Substitutions in a nanobody against peroxiredoxin-5

The target is mitochondrial peroxiredoxin-5: MLDFWASWCPPCREEAPALAQVYGEYRDLGVGFVGVNLWDNAGDAELFLQEQGHKYPNGIDDGGEIAISYGVRGIPEKFFIDSEGRIVRKFSGPVDAERLRQILDSMLGG

The starting binder, a nanobody numbered sequentially along its chain: QVQLQESGGGLVQAGGSLRLSCAASGSDIRLYASGWYRQAPGKEREFVATITPRGSTNYADSVKGRFTISRDNAKNTVYLQMNSLKPEDTAVYYCAVFASTPSDPSILYLYWGQGTQVTVSS

The two are predicted to dock like this:
């Protein structure tokens, strides 16, 4: 799963605990989480990641090029990618843990 | 309804200056990040500059020291001051802002302007 976010984004902050929890549940099932930080101050982004416990890898999209390439229309947004590198689902807006588990379960059992 | 109105483009001699403006309506640019992108003929859209709600700025290496992004919160307007212009700065310049809507406050959408042409002659 790719997670597009910024530290100044209130709904991104609201969903962060759910993302951290579900990552902990699914990381041993071969499910990868990667965060993509965009349009942000690097120090503020680092503080945000420390507050949520640094559970999964994150990178900075300096020029928003990754976001543009994926067709990001807003934040927070999540892209779900299969083992062949294809985008199989996009989720716009904040997600709760139950909804995220449902999406991941459908991809694993699918 | 979020609308972005760009202005200030045109033809300028190398070494000259322009100031681009992006007036936003239907949103408050103080709350979220804003930015400028550009697209030259036959090339992909390129990052130029961003400004965060707290005023932190980031620039592409190709424009650092020459371009300055800023905003006027009272006018709800984002600016790009372009100095020491070079022919390679020739492009359509796009303003972009994140904004919420009352109908869906749970996501911040990225809005794009229509673009303004900047042409730098040698």
């Amino acid at each position: 799963m790719l997670d597009f976010w910024a530290s100044w984004c209130p709904p991104c902050r609201e969903e962060a605990p759910a993302l951290a929890q579900v990552y902990g549940e699914y990381r041993d099932l071969g499910v990868g989480f990667v965060g993509v930080n965009l349009w942000d101050n690097a120090g503020d982004a680092e503080l945000f990641l420390q507050e949520q416990g640094h559970k999964y890898p994150n990178g900075i999209d300096d020029g928003g090029e990754i976001a543009i390439s994926y067709g990001v229309r807003g934040i927070p947004e999540k892209f779900f990618i299969d083992s062949e590198g294809r985008i199989v689902r996009k989720f716009s807006g904040p997600v709760d843990a139950e909804r995220l588990r449902q999406i991941l379960d459908s991809m694993l059992g699918g | 309804q979020v609308q972005l109105q760009e202005s200030g483009g045109g033809l300028v001699q190398a070494g000259g200056s322009l100031r681009l403006s992006c007036a936003a309506s239907g949103s408050d640019i103080r709350l979220y990040a804003s930015g400028w992108y550009r697209q030259a003929p036959g090339k992909e859209r390129e990052f130029v500059a961003t400004i965060t709600p707290r005023g932190s700025t980031n620039y592409a290496d190709s424009v650092k020291g020459r371009f300055t992004i800023s905003r006027d919160n009272a006018k709800n307007t984002v600016y790009l001051q372009m100095n020491s212009l070079k022919p390679e700065d020739t492009a359509v310049y796009y303003c972009a802002v994140f904004a919420s809507t009352p109908s869906d406050p749970s996501i911040l959408y990225l809005y794009w302007g229509q673009g303004t042409q900047v042409t730098v002659s040698s």

All structures and binding effects here come from computer prediction, not from laboratory measurement.

1. Binder Phe98, in CDR3, rests against target Trp8, Leu38, Trp39, Gly74 and Ile75. Could changing phenylalanine 98 to methionine cost the binder some grip? No, the predicted grip stays about the same, and the starting design remains the parent. Methionine keeps Trp8, Trp39 and Ile75 but lets go of Leu38 and Gly74, while binder Leu108 picks up target Pro11. A flexible hydrophobic chain apparently serves here as well as a ring.

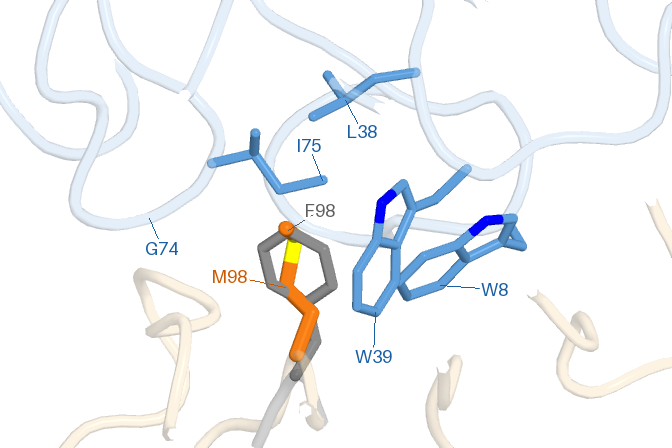
Phenylalanine 98 to methionine beside target Trp8, Leu38, Trp39, Gly74 and Ile75, with the old side chain gray, the new one orange and the target blue. Dashes in these pictures mark polar contacts in a single prediction; the text follows the consensus of the predictions, so the two can differ.

2. Binder Ala33, in CDR1, lies against target Trp8 and Trp39. What does alanine 33 to tryptophan do to the interaction? It loosens the modelled interaction and is set aside. The new ring touches the same tryptophans, but binder Thr50 and Ala96 lose Trp39, suggesting that its bulk pushes neighbors off the target.

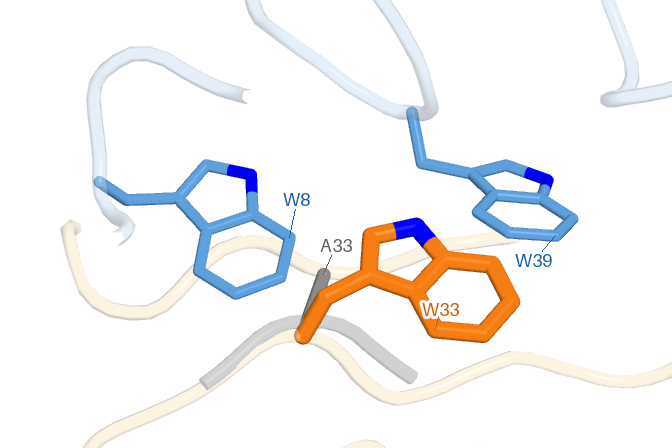
Alanine 33 to tryptophan, with target Trp8 and Trp39.

3. Binder Ser34, in CDR1, only grazes target Trp39. Is it true that the serine 34 to tryptophan variant binds less tightly than the parent? No, it is predicted to bind more tightly and becomes the parent. Trp34 hardly meets the target either, but binder Thr52 now reaches target Trp8. The benefit may be indirect, through firmer support of the binder's own loops.

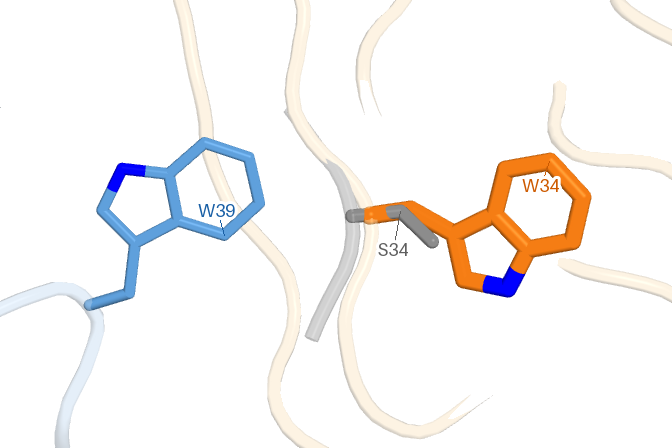
Serine 34 to tryptophan, with target Trp39.

4. Binder Gly35, in CDR1, just brushes target Trp39. Is glycine 35 to proline positive, negative or null for affinity? Strongly negative, by prediction, so glycine stays. Proline does settle against Trp39, but binder Tyr32, Thr50 and Thr52 lose target Pro10, Trp39 and Trp8, respectively. Its rigid ring and missing backbone hydrogen probably distort this part of the binder.

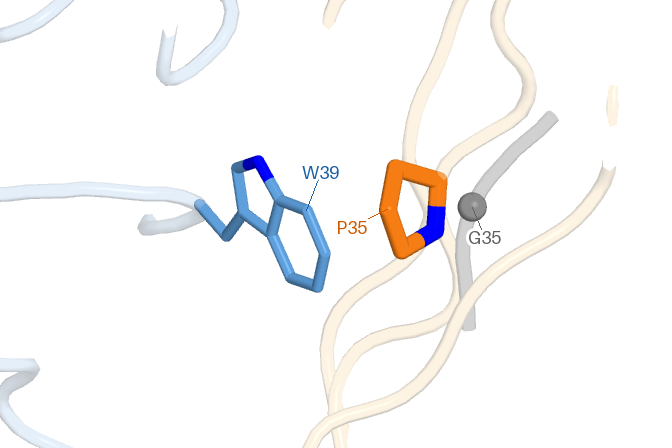
Glycine 35 to proline, with target Trp39.

5. In CDR3, binder Phe98 sits among target Trp8, Leu38, Trp39, Gly74 and Ile75, while Tyr109 skims Arg73 and Gly74. Is phenylalanine 98 to methionine, together with tyrosine 109 to tryptophan, good or bad for binding? Good, in the prediction, and both pass into the new parent. Met98 keeps the old partners except Gly74, and Trp109 lies against Arg73, a favorable pairing of broad ring and positive charge. Methionine alone was neutral in an earlier parent, which hints at the tryptophan, but that substitution is never tested alone.

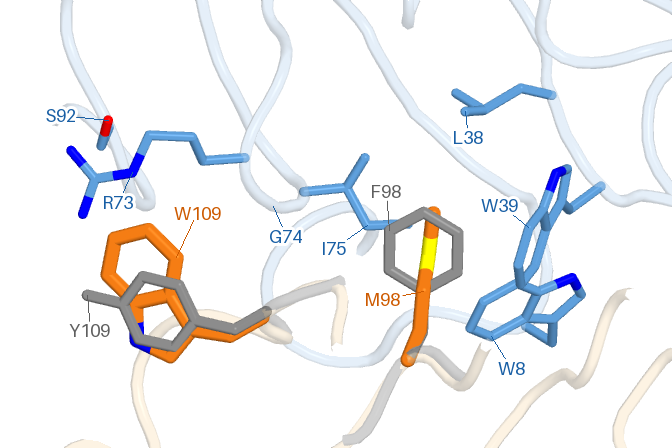
Phenylalanine 98 to methionine and tyrosine 109 to tryptophan, with target residues including Trp8, Trp39, Arg73 and Ile75.

6. Binder Trp109 now leans on target Arg73. Could tryptophan 109 to glutamate weaken the hold? Yes, the computed hold loosens, and tryptophan is retained. Despite its opposite charge, glutamate forms no salt bridge and only skirts Arg73 and Gly74. This arginine seems better served by a broad surface to lie against.

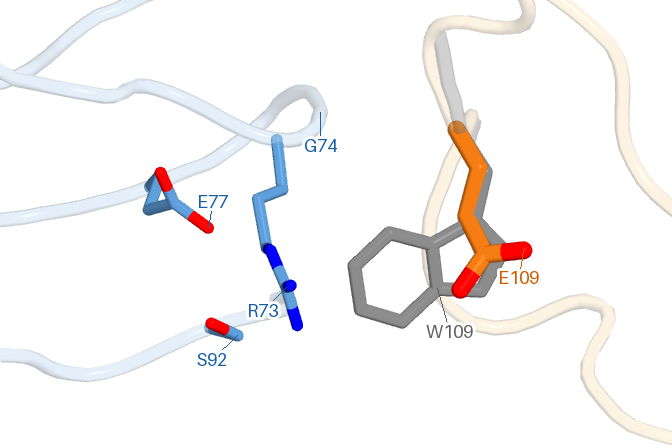
Tryptophan 109 to glutamate, with target Arg73, Gly74, Glu77 and Ser92.

7. Binder Met98 touches target Trp8, Leu38, Trp39 and Ile75; Leu110, also in CDR3, touches Trp39 and makes a backbone hydrogen bond with Arg73. What do methionine 98 to isoleucine and leucine 110 to glutamine do together? They loosen the predicted interaction, and neither is kept. Ile98 misses Leu38, and Gln110 keeps the backbone bond but leaves Trp39. Binder Thr52 also loses Trp8, and binder Arg54 its salt bridge to target Asp44. Poorer hydrophobic packing is a plausible cause, though either substitution could be responsible.

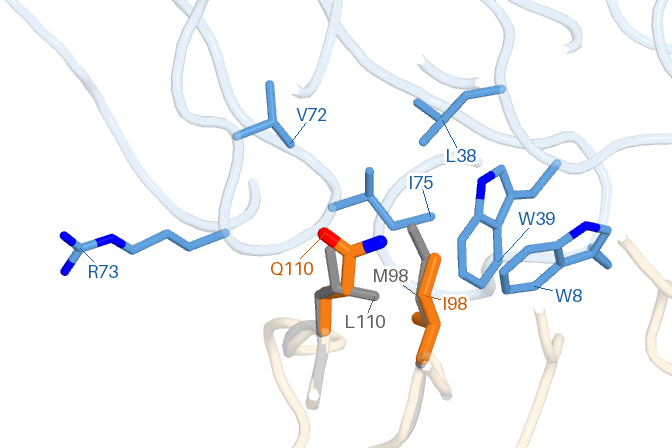
Methionine 98 to isoleucine and leucine 110 to glutamine, with target residues including Trp8, Leu38, Trp39 and Arg73.

8. Binder Leu108, in CDR3, nestles against target Trp8, Cys9 and Pro11, and its backbone hydrogen-bonds to that of Ile75. Does the leucine 108 to isoleucine variant bind less tightly than the parent? No, modelled binding is roughly equal, and the parent stands. Isoleucine preserves all these contacts, probably because it is equally large and hydrophobic. Binder Arg54 loses target Asp44 and binder Met98 loses Leu38, at no evident net cost.

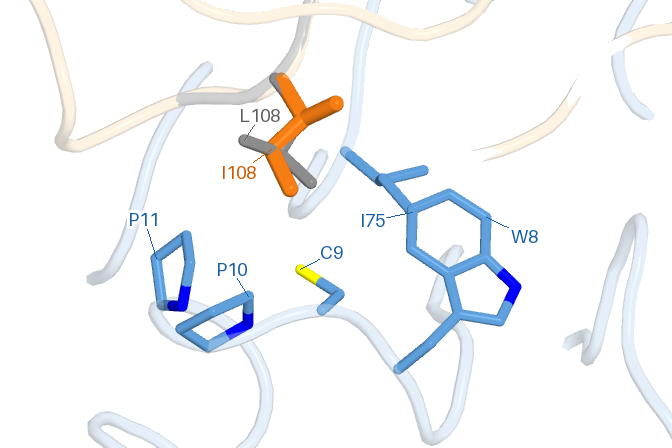
Leucine 108 to isoleucine, with target Trp8, Cys9, Pro10, Pro11 and Ile75.

9. Binder Pro105, in CDR3, has no lasting contact with the target. How does proline 105 to arginine rate for affinity: positive, negative or null? Positive, according to the prediction, and this variant becomes the parent. Arginine finds no steady partner either, while binder Arg54 loses its salt bridge to target Asp44 and binder Ile107 loses Ile75. The contacts do not explain the gain.

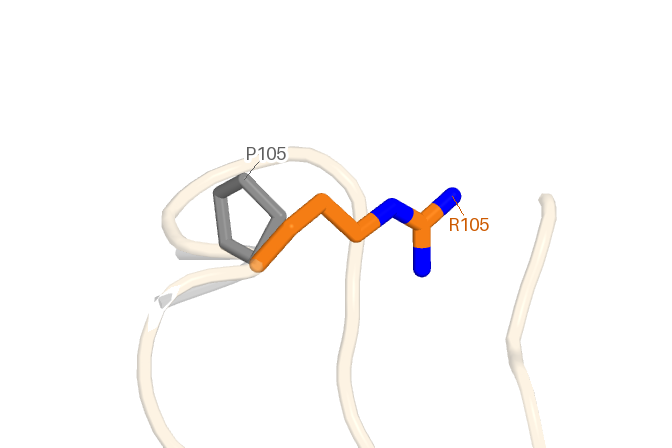
Proline 105 to arginine, with no target residue near enough to be drawn.

10. Binder Ala33 still faces target Trp8 and Trp39. Good or bad for binding: alanine 33 to glutamate? Very bad, as computed, so it is discarded. The variant has no reliable docked structure from which to read contacts. A larger, charged side chain would presumably be both crowded and cut off from water between these rings.

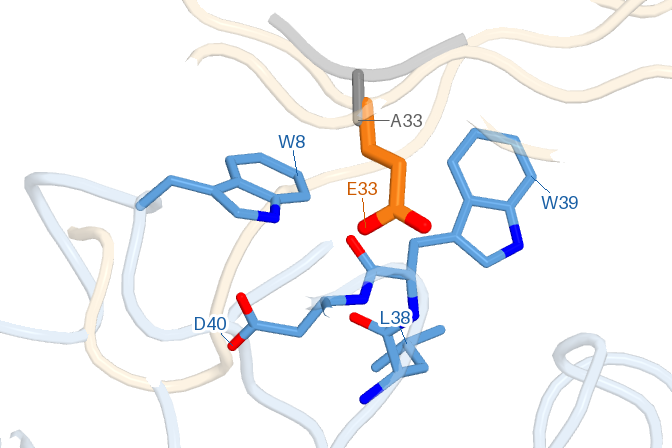
Alanine 33 to glutamate, overlaid on the parent's pose, with target Trp8, Leu38, Trp39 and Asp40.

11. Binder Arg105 makes no steady target contact, while Leu110 meets target Trp39 and the Arg73 backbone. Could arginine 105 to serine plus leucine 110 to lysine cost some grip? Yes, the predicted grip loosens greatly, and the parent is unchanged. No trustworthy placement on the target emerges. Lysine would bring a charge to a hydrophobic spot near the like-charged Arg73, but its effect cannot be separated from the serine's.

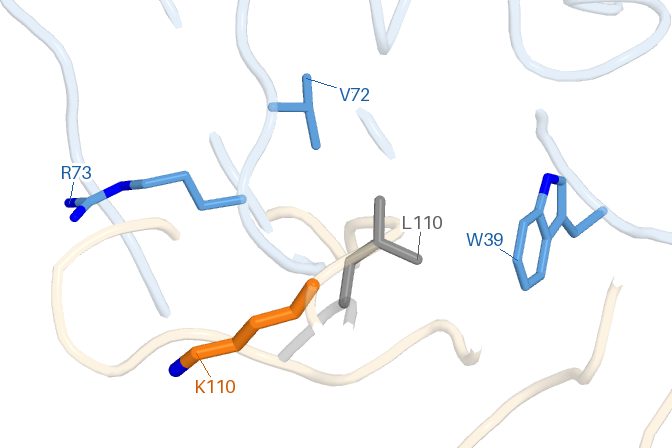
Leucine 110 to lysine, overlaid on the parent's pose, with target Trp39, Val72 and Arg73.

12. With binder Ala33 against target Trp8 and Trp39, what does alanine 33 to leucine do to the interaction? It loosens it in the model, and alanine remains. Leucine touches the same rings, but binder Ala96 loses Trp39 and binder Met98 trades target Leu38 for Gly74. Since tryptophan, glutamate and leucine all fare worse, space is probably limiting here, even for hydrophobic side chains.

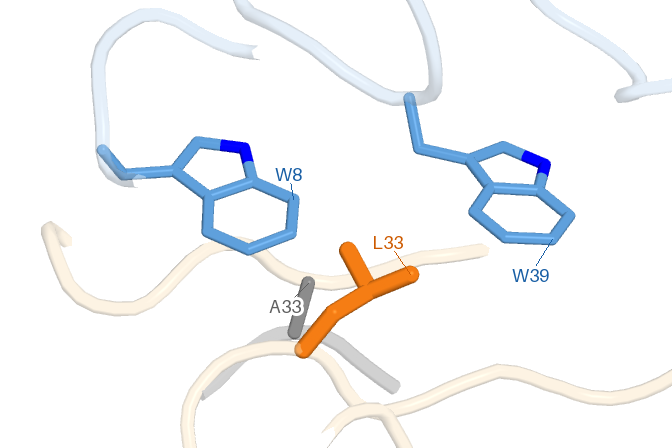
Alanine 33 to leucine, with target Trp8 and Trp39.

13. Binder Ala96, at the base of CDR3, abuts target Trp39. Is it true that the alanine 96 to valine variant binds less tightly than the parent? True, by prediction, and it is not carried forward. Valine still meets Trp39 and binder Leu110 gains packing against target Arg73, but binder Trp112, in the framework, comes off target Ile68. The extra branching may nudge a close fit out of line.

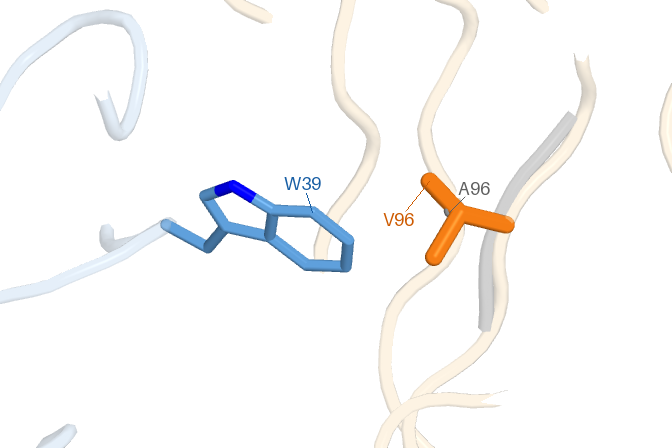
Alanine 96 to valine, with target Trp39.

14. Binder Ile107, in CDR3, covers target Gly74, Ser92 and Gly93. Is isoleucine 107 to leucine positive, negative or null for affinity? Most likely negative, the model says, so isoleucine stays. Leucine keeps those partners and adds Ile75 and Pro76, so the contacts leave the decline unexplained. Isoleucine's branching near the backbone may better suit the loop's shape.

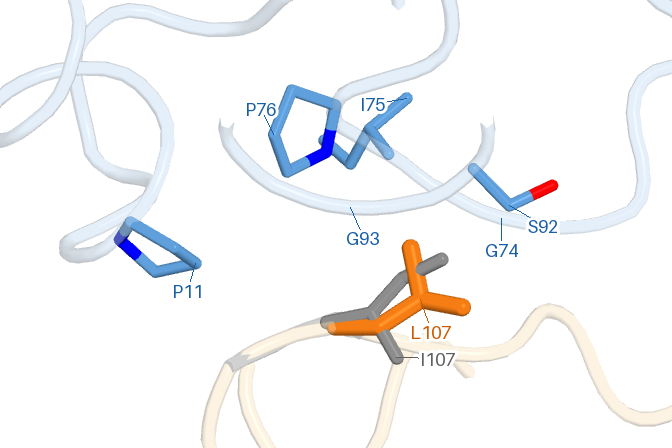
Isoleucine 107 to leucine, with target residues including Gly74, Ile75, Pro76, Ser92 and Gly93.

15. Binder Ile107 lies over target Gly74, Ser92 and Gly93, and Leu110 adjoins Trp39 and the Arg73 backbone. Is isoleucine 107 to alanine with leucine 110 to arginine good or bad for binding? The prediction is very bad, and both are dropped. The model cannot place this variant with confidence. Lost hydrophobic surface at 107 and a positive charge near target Arg73 could each contribute.

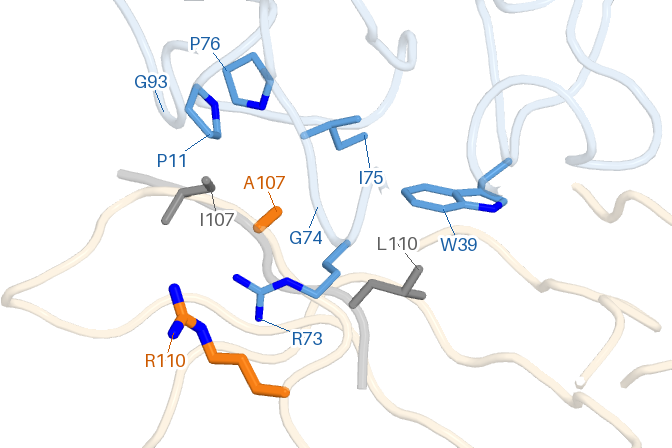
Isoleucine 107 to alanine and leucine 110 to arginine, with target residues including Trp39, Arg73, Gly74 and Gly93.

16. In this parent, binder Leu108 contacts target Trp8 and Cys9 and bonds to the Ile75 backbone. Could leucine 108 to alanine loosen the grip? Yes, the computed grip weakens sharply, and leucine is kept. The backbone bond survives but the side-chain packing vanishes; binder Tyr32 also loses target Trp8 and Pro10, and binder Thr52 loses Trp8. Restored contacts from binder Arg54 to Asp44 and Ile107 to Ile75 do not compensate. As isoleucine was tolerated, hydrophobic bulk seems to be what matters.

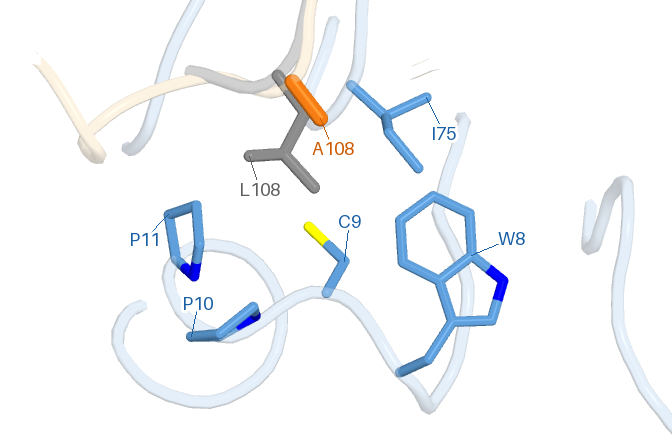
Leucine 108 to alanine, with target Trp8, Cys9, Pro10, Pro11 and Ile75.

The best design overall is variant 9, which carries serine 34 to tryptophan, phenylalanine 98 to methionine, proline 105 to arginine and tyrosine 109 to tryptophan. It has a confidently modelled interface and is predicted to bind far better than the start.

Its sequence is: QVQLQESGGGLVQAGGSLRLSCAASGSDIRLYAWGWYRQAPGKEREFVATITPRGSTNYADSVKGRFTISRDNAKNTVYLQMNSLKPEDTAVYYCAVMASTPSDRSILWLYWGQGTQVTVSS

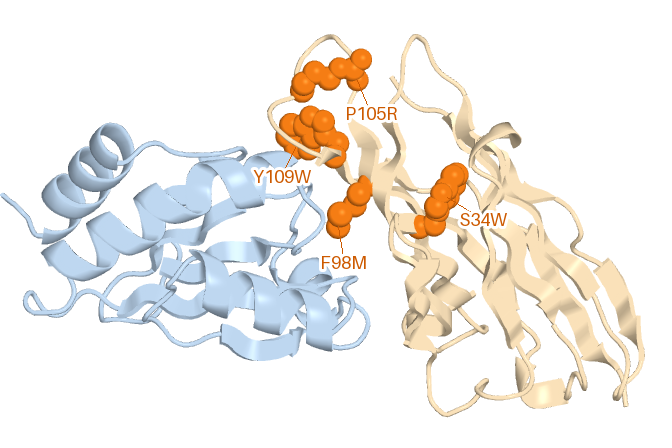
The whole final complex, with the target pale blue, the binder pale orange and the side chains that differ from the start as orange spheres.

The predictions favor a close, largely hydrophobic fit around target Trp8 and Trp39. That means small binder residues at 33, 35 and 96, methionine or phenylalanine at 98, and leucine or isoleucine at 108, with Tyr37, Thr50 and Thr52 remaining against these rings. Along target Arg73 to Ile75, the preferred arrangement has backbone hydrogen bonds from binder 108 and 110, isoleucine at 107 and tryptophan at 109. Leucine at 110 looks worth keeping, though its replacements are only tested alongside other substitutions. Trp34 and Arg105 are favored despite little or no target contact, whereas the salt bridge from binder Arg54 to target Asp44 appears dispensable.

The predictions argue against added bulk at 33 or 96, charge at 33, proline at 35, glutamate at 109, a small side chain at 108 and, more tentatively, polar or positive side chains at 110.